Target, an ImmA/IrrE family metallo-endopeptidase from a Chloroflexota bacterium: MLHGRARAIEVWRSHHLSIPVDLQRLVSDLELEIVLFPFKGRVNEMIVGETIGLRPGLPRPWFRWFVAHAVGHYVMHVGSTFELEPWQWVNRARDEWQAEEFAACLLGGPDGWSYSARRLGIPDEKYLLVQKLTGPGG
Starting binder, a minibinder of 77 residues: MSIKELFAEIDDFWMKVDKIEDDVVAEVAKNKDLSEEEFVIKVYERMFKIVFGENPELSKEYYEIKEKVIKYKEENN

The two are predicted to dock like this:
């Protein structure tokens, strides 16, 4: 079962999204805030409460991907990894996978497989995932 | 505490964990017989043991950040 996909479809419908997805409107609708933060490590995005931190200078398709990914964590997960008990660390992999599915299906919409990565505003690296999850068999 | 201070602490924590994960991935990858799923499970199991069983400073840091995240959400809810 594709929990991330199901939640993305719900958000798509309830916020009347279209291609290319207007992420600024979605973020506003959800009462989220985006703050640029110069992460030193490998992190490009994180969310705490209603605040999304994003690495400055990301290419626009990657900016859009990480915003969608953070929205996925917001709508699907109890909270950040730090709200889990230690024995629940195995859930990190599942939670990240679900957020990846969410981002792909949110930015791709119901017919994302039929659009180019440029039209969707997603990184080329994510196009196969979007095609797989939004395709006719998806 | 401000959200930017919290982001900085979380970022610092993940930098330490990421270095450990690189070593764990390299060690688990020596076993060529693992499926992709088995590989991921073994990596996370080893990471859990390192962070929470073998590294008291890192586990303490985790719980300190956890408390700060919970407080931040309560104060900004």
């Amino acid at each position: 079962m594709l929990h991330g996909r199901a939640r993305a479809i719900e958000v798509w419908r309830s916020h009347h999204l279209s291609i290319p997805v207007d992420l600024q409107r979605l973020v506003s609708d959800l009462e989220l805030e985006i703050v640029l933060f110069p992460f030193k490590g490998r992190v490009n995005e994180m969310i705490v409460g209603e605040t999304i931190g994003l690495r400055p200078g990301l290419p626009r398709p990657w900016f859009r991907w990480f915003v969608a990914h953070a929205v996925g964590h917001y709508v699907m997960h109890v909270g950040s990894t730090f709200e889990l008990e230690p024995w629940q660390w195995v859930n990190r992999a599942r939670d990240e996978w679900q957020a990846e599915e969410f981002a792909a299906c949110l930015l791709g919409g119901p017919d994302g497989w039929s659009y180019s990565a440029r039209r969707l505003g997603i990184p080329d690296e994510k196009y196969l995932l979007v095609q797989k999850l939004t395709g006719p068999g998806g | 505490m401000s959200i930017k201070e919290l982001f900085a602490e979380i970022d610092d924590f993940w930098m330490k964990v990421d270095k450990i994960e690189d070593d764990v991935v390299a060690e688990v990858a020596k076993n060529k017989d693992l499926s992709e799923e088995e590989f991921v499970i073994k990596v996370y199991e080893r990471m859990f043991k390192i962070v929470f069983g073998e590294n008291p400073e890192l586990s303490k840091e985790y719980y300190e950040i956890k408390e700060k995240v919970i407080k931040y959400k309560e104060e900004n809810n």

Where does the binder sit? It lays three helices over a mixed patch of the target. Strand residues Val35, Met46, Val48 and Thr51 give a greasy floor. Loop residues Phe37 to Val43 form a rim that carries positive charge at Lys40 and Arg42. A second loop, Thr81 to Pro86, runs beside a helix bearing Trp89, Arg92 and Ala93. In the starting design, binder helix 1 covers the floor and the rim, helix 2 faces the tryptophan side, and helix 3 lies along the second loop.

How far can all this be trusted? Structures and binding outcomes alike are computed, not measured, so even the sensible-looking ones remain predictions.

What do I3V on helix 1 and N76F near the end of helix 3 do to the starting design?
Result: the pair is predicted to be tolerated, with no real shift, and the running best stays as it is. Val3 still packs against the target's Val48 and Thr51, as Ile3 does. Asn76 only grazes Glu50, and Phe76 finds no lasting partner. Valine is a slightly smaller greasy side chain, which probably suits this greasy spot equally well.

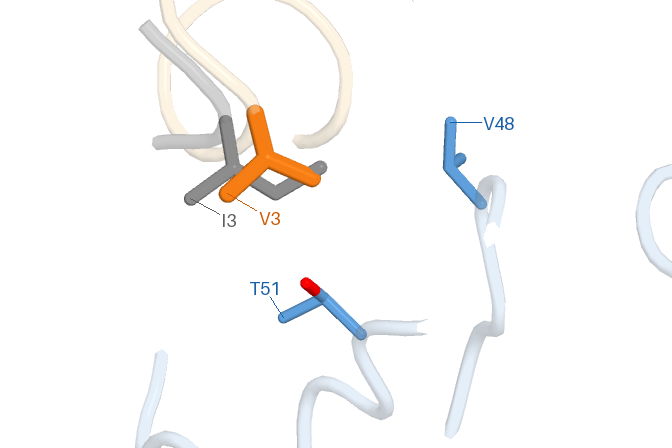
I3V at the target's Val48 and Thr51, with the old side chain gray, the new one orange and the target's residues blue. Throughout, dashed lines are the polar contacts of just the one model drawn; a bond that most other predictions lack is treated as absent in the text.

How does the starting design respond to F48M on helix 2 and K73R on helix 3?
Result: predicted affinity holds level, so neither change is kept. Met48 rests on the target's Pro86 and Trp87 just as Phe48 does. Arg73 keeps the salt bridge to Glu83 and the packing on Gly49, probably because it carries the same positive charge as lysine. The binder's Lys66 loses its hydrogen bonds to the second loop in this model, without a visible penalty.

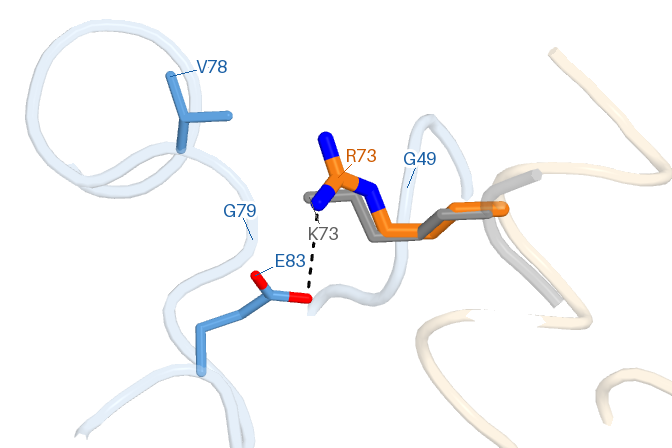
K73R beside the target's Gly49, Val78, Gly79 and Glu83.

What follows from F13M on helix 1 with K66R on helix 3?
Result: by the score the pair is neither superior nor inferior, and the running best is unchanged. Met13 still covers the target's Phe82. Arg66 keeps its side-chain hydrogen bonds to the backbone of Phe82, Glu83 and Leu84, and adds a salt bridge to Glu85. That extra bridge brings no predicted gain, and the contacts don't say why.

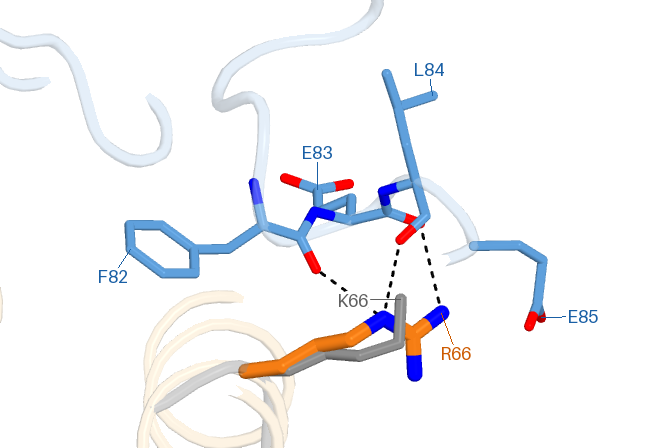
K66R along the target's Phe82, Glu83, Leu84 and Glu85.

What happens with F7V on helix 1 and Y63R on helix 3?
Result: this pair is predicted to be badly damaging, and it is dropped. Phe7 fills the floor, touching the target's Phe37, Met46, Val48, Thr51 and Gly53. Val7 keeps Phe37 and Met46 and touches Phe39, but loses the other three. Arg63 hardly meets Pro86, where Tyr63 packs. A small side chain probably leaves the floor underfilled, though the trial can't separate the two changes.

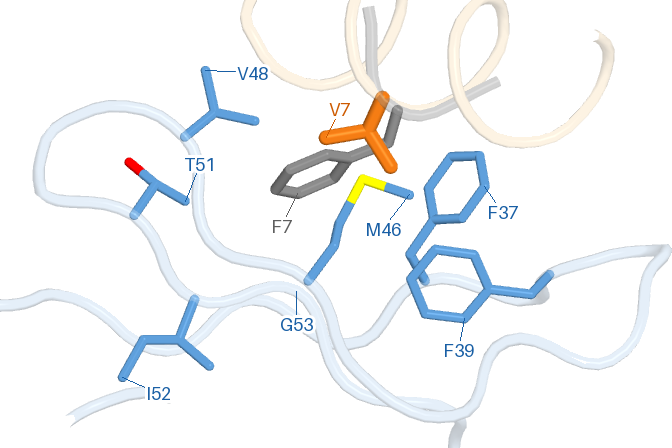
F7V over the target's Phe37, Phe39, Met46, Val48, Thr51, Ile52 and Gly53.

And if Y63F and N76R, both on helix 3, are tried together?
Result: predicted binding is essentially unmoved, and the running best stands. Phe63 packs on the target's Pro86 as Tyr63 does, so the hydroxyl is probably dispensable here. Arg76 has no steady contact, and Asn76 has only a faint one with Glu50.

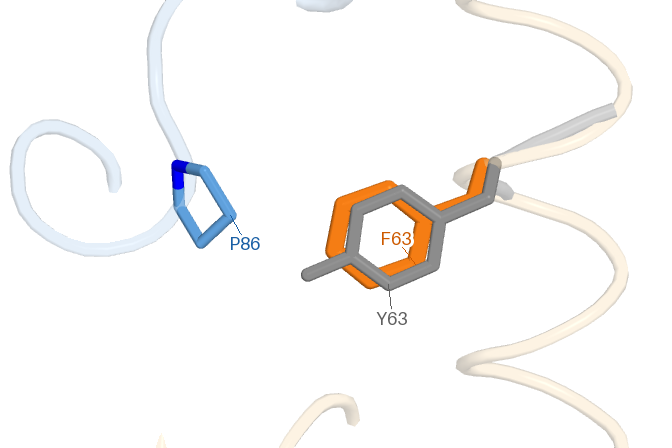
Y63F against the target's Pro86.

What do F48G on helix 2 and N77S at the chain's end do?
Result: the design is predicted to bind better, and both changes are carried forward. Phe48 packs on the target's Pro86 and Trp87, whereas Gly48 only brushes Trp89. Ser77, like Asn77, touches nothing. The binder's Lys66 also loses hydrogen bonds to the backbone of Phe82 and Glu83. Contacts are lost overall, so they don't explain the gain; a large side chain at 48 is evidently not essential in the model.

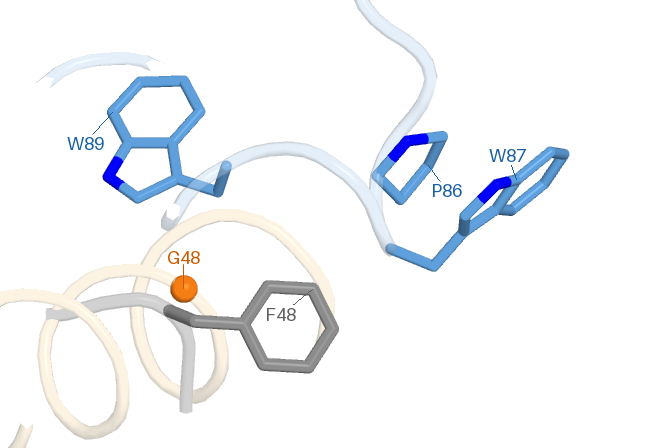
F48G near the target's Pro86, Trp87 and Trp89.

With Gly48 and Ser77 in place, how do A8I on helix 1 and Y44L on helix 2 fare?
Result: they are predicted to be tolerated, no more, and are not kept. Ile8 packs on the target's Phe37, which Ala8 barely reaches. Leu44 gives up Arg92, keeps Val90 and Ala93, and gains Trp89. One greasy set of contacts seems to stand in for another.

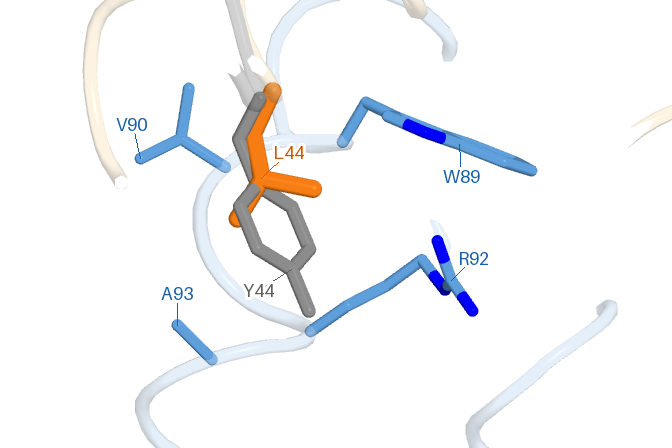
Y44L among the target's Trp89, Val90, Arg92 and Ala93.

What is the effect of K4I and D11F, both on helix 1?
Result: predicted affinity falls steeply, and the running best is retained. Ile4 still packs on the target's Phe37. Asp11 uses its side chain to hydrogen-bond the backbone of Lys40 and Gly41; Phe11 can't, and packs on Phe37, Phe39, Lys40 and Val43 instead. Nearby, the binder's Met15 loses Lys40 and Gly41. Greasy packing probably can't replace the polar contacts on this rim, although K4I may share the blame.

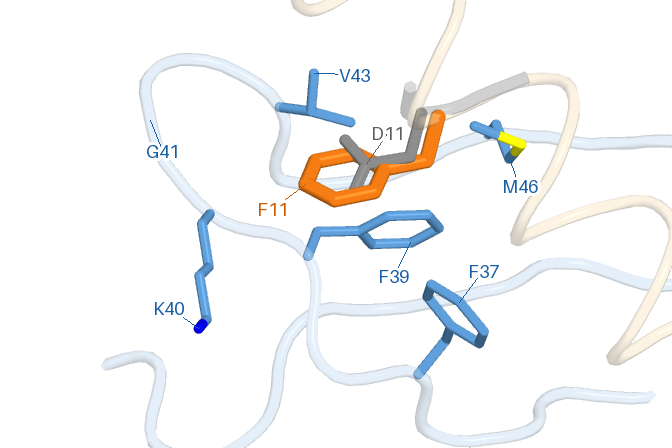
D11F at the target's Phe37, Phe39, Lys40, Gly41, Val43 and Met46.

How does the running best take A8N on helix 1 with G48A on helix 2?
Result: it scores about level, and the changes are set aside. Asn8 forms a hydrogen bond with the target's Lys40, and the binder's Asp12 gains a salt bridge to the same lysine. Ala48 packs on Trp89, which Gly48 only skims. Against that, the binder's Trp14 loses Val43. The new contacts yield no predicted benefit, and the model gives no clear reason.

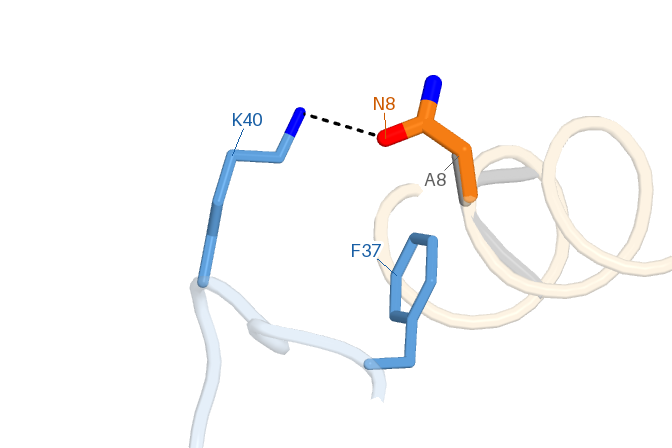
A8N by the target's Phe37 and Lys40.

What about F7M and I10V, two changes on helix 1?
Result: they are predicted to bind far worse, and neither is kept. Met7 still touches the target's Phe37, Met46, Thr51 and Gly53 and adds Val35, losing only Val48. Val10 keeps both Met46 and Phe82. So small a change in contacts doesn't account for so large a fall. Perhaps the aromatic ring at position 7 matters in itself, but I10V can't be ruled out.

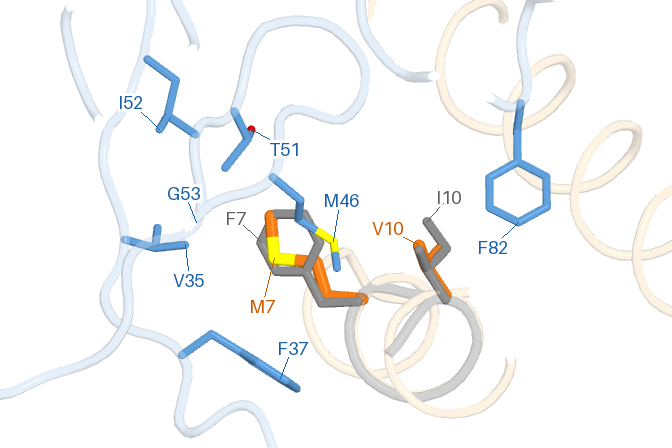
F7M and I10V over the target's Val35, Phe37, Met46, Thr51, Ile52, Gly53 and Phe82.

How do F52L on helix 2 and Y63W on helix 3 compare with the running best?
Result: the two designs are nearly indistinguishable by the score, and the running best stays. Leu52 packs on the target's Pro86 and Trp89, as Phe52 does. Trp63 packs on Pro86, which Tyr63 only grazes in this model. The greasy character of leucine is probably enough at position 52.

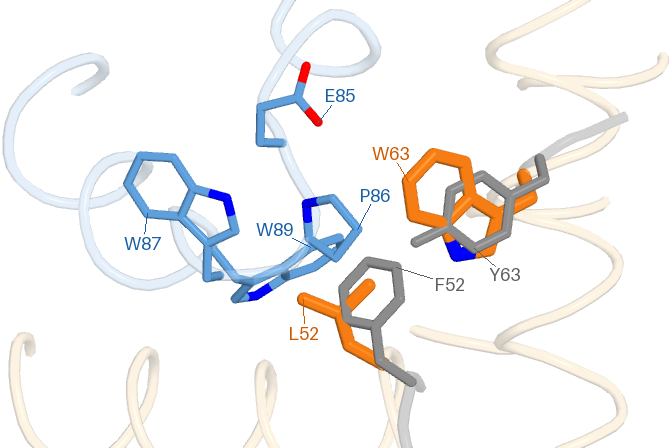
F52L and Y63W around the target's Glu85, Pro86, Trp87 and Trp89.

What do L6Y on helix 1 and Y62F on helix 3 bring?
Result: the pair is inferior by the score and is not carried forward. Phe62 still packs on the target's Phe82 and Trp89 and adds Thr81, but without a hydroxyl it loses the hydrogen bond to the backbone of Leu84. Tyr6 gives up Leu6's faint touch on Val48. The missing hydrogen bond is a plausible cause, though L6Y could also contribute.

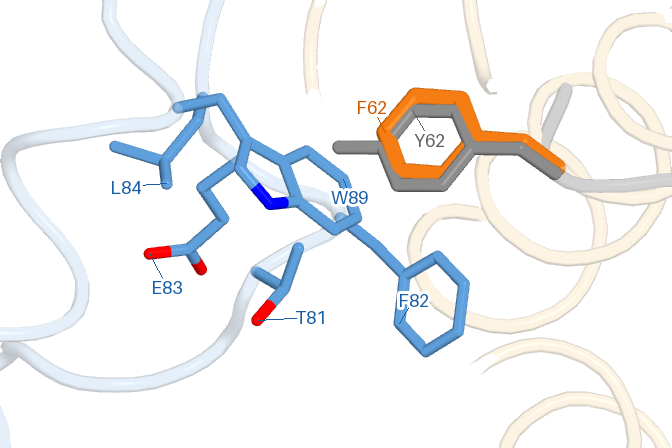
Y62F near the target's Thr81, Phe82, Glu83, Leu84 and Trp89.

What changes with M47Q on helix 2 and I70K on helix 3?
Result: the pair is predicted to be advantageous, and both changes join the running best. Met47 barely meets the target's Trp89; Gln47 hydrogen-bonds with Trp89 and Arg92. Position 70 touches nothing before or after. The binder's Glu37 and Val40 now pack on Trp97, and Phe13 on Trp89. A polar side chain probably suits position 47, but the gain belongs to the pair.

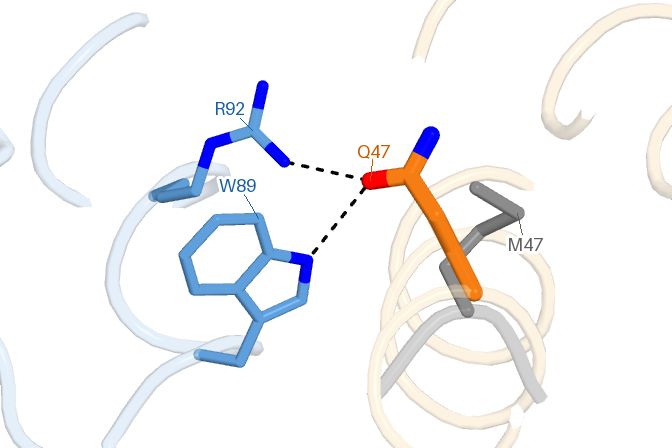
M47Q beside the target's Trp89 and Arg92.

With Gln47 and Lys70 added, what do K4Y on helix 1 and G48I on helix 2 do?
Result: predicted affinity falls, and the running best is kept. Tyr4 packs on the target's Val35 and Phe37, just as Lys4 does. Ile48 packs on Trp89, yet the binder's Glu37 loses Trp97, Val40 loses Ala93 and Trp14 loses Val43. Bulk at 48 may disturb its surroundings, but K4Y is not cleared.

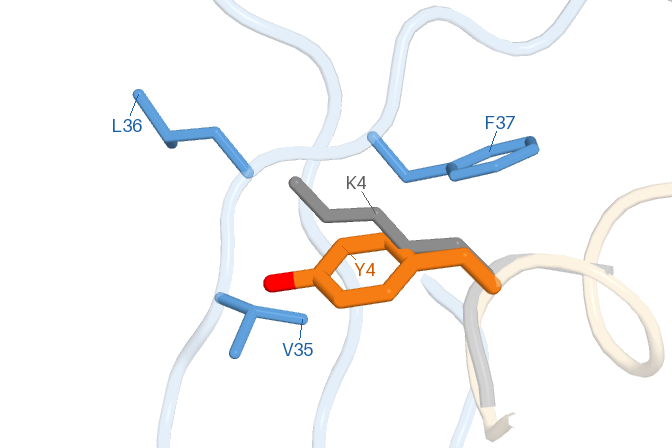
K4Y at the target's Val35, Leu36 and Phe37.

How does the design respond to S2T, near the start of the chain, and D11N on helix 1?
Result: the changes are predicted to be tolerated without improvement, so they are left out. Asn11 keeps its hydrogen bond to the backbone of the target's Lys40 but loses the one to Gly41, while still packing on Phe39. Residue 2 touches nothing either way. Asparagine is neutral but polar, so polarity probably counts for more here than negative charge.

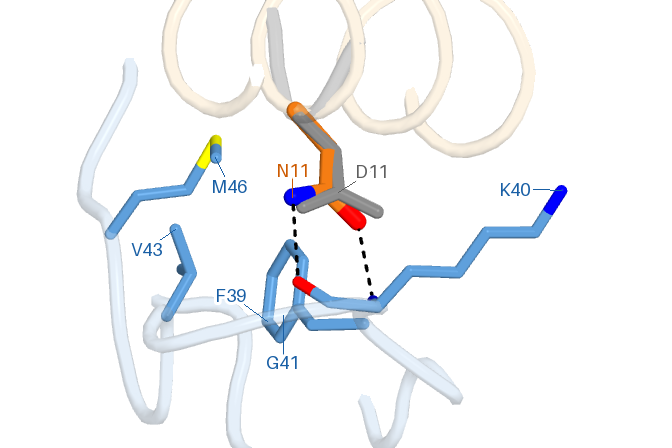
D11N by the target's Phe39, Lys40, Gly41, Val43 and Met46.

And M15V on helix 1 with Y72W on helix 3?
Result: predicted binding is practically the same, and the running best remains. Trp72 keeps its packing on the target's Val48 but not Tyr72's hydrogen bond to Thr51. Val15 barely reaches Gly41, where Met15 packs on Lys40 and Gly41. The binder's Asp12 gains a salt bridge to Lys40, which may offset some of the loss.

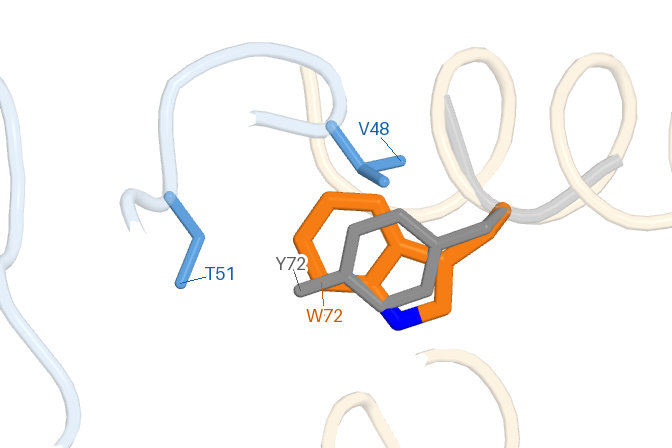
Y72W at the target's Val48 and Thr51.

Which design is the overall best? It is the starting binder plus F48G+N77S+M47Q+I70K, predicted to bind better than the start.
Final binder: MSIKELFAEIDDFWMKVDKIEDDVVAEVAKNKDLSEEEFVIKVYERQGKIVFGENPELSKEYYEIKEKVKKYKEENS

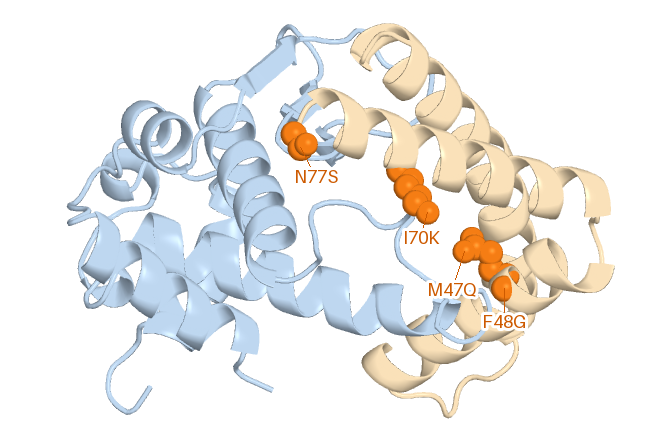
The whole final complex, with the target pale blue, the binder pale orange and the side chains that differ from the start as orange spheres.

What does this target want from a binder? The predictions favor phenylalanine at position 7, over the floor of Phe37, Met46, Val48 and Thr51; both trials that replace it fall far, though each has a partner change. At position 11 they favor a small polar side chain that can hydrogen-bond the backbone of the rim: asparagine is tolerated, while phenylalanine arrives with a large loss.

Along the second loop, tyrosine at 62 looks worth keeping for its packing and its hydrogen bond to Leu84. Positive charge suits 66 and 73, near Glu85 and Glu83, and lysine and arginine do equally well there. Facing Trp89 and Arg92, glutamine at 47 and glycine at 48 appear in the gains, each alongside a change that touches nothing. Alanine at 48 is tolerated; isoleucine comes with a loss.

Elsewhere there is room: positions 3, 13, 44 and 52 accept other greasy side chains, and 63 accepts any of the three large aromatics. What the predictions advise against is shrinking or swapping Phe7, putting a greasy side chain at 11, and counting contacts as if each new one must strengthen binding.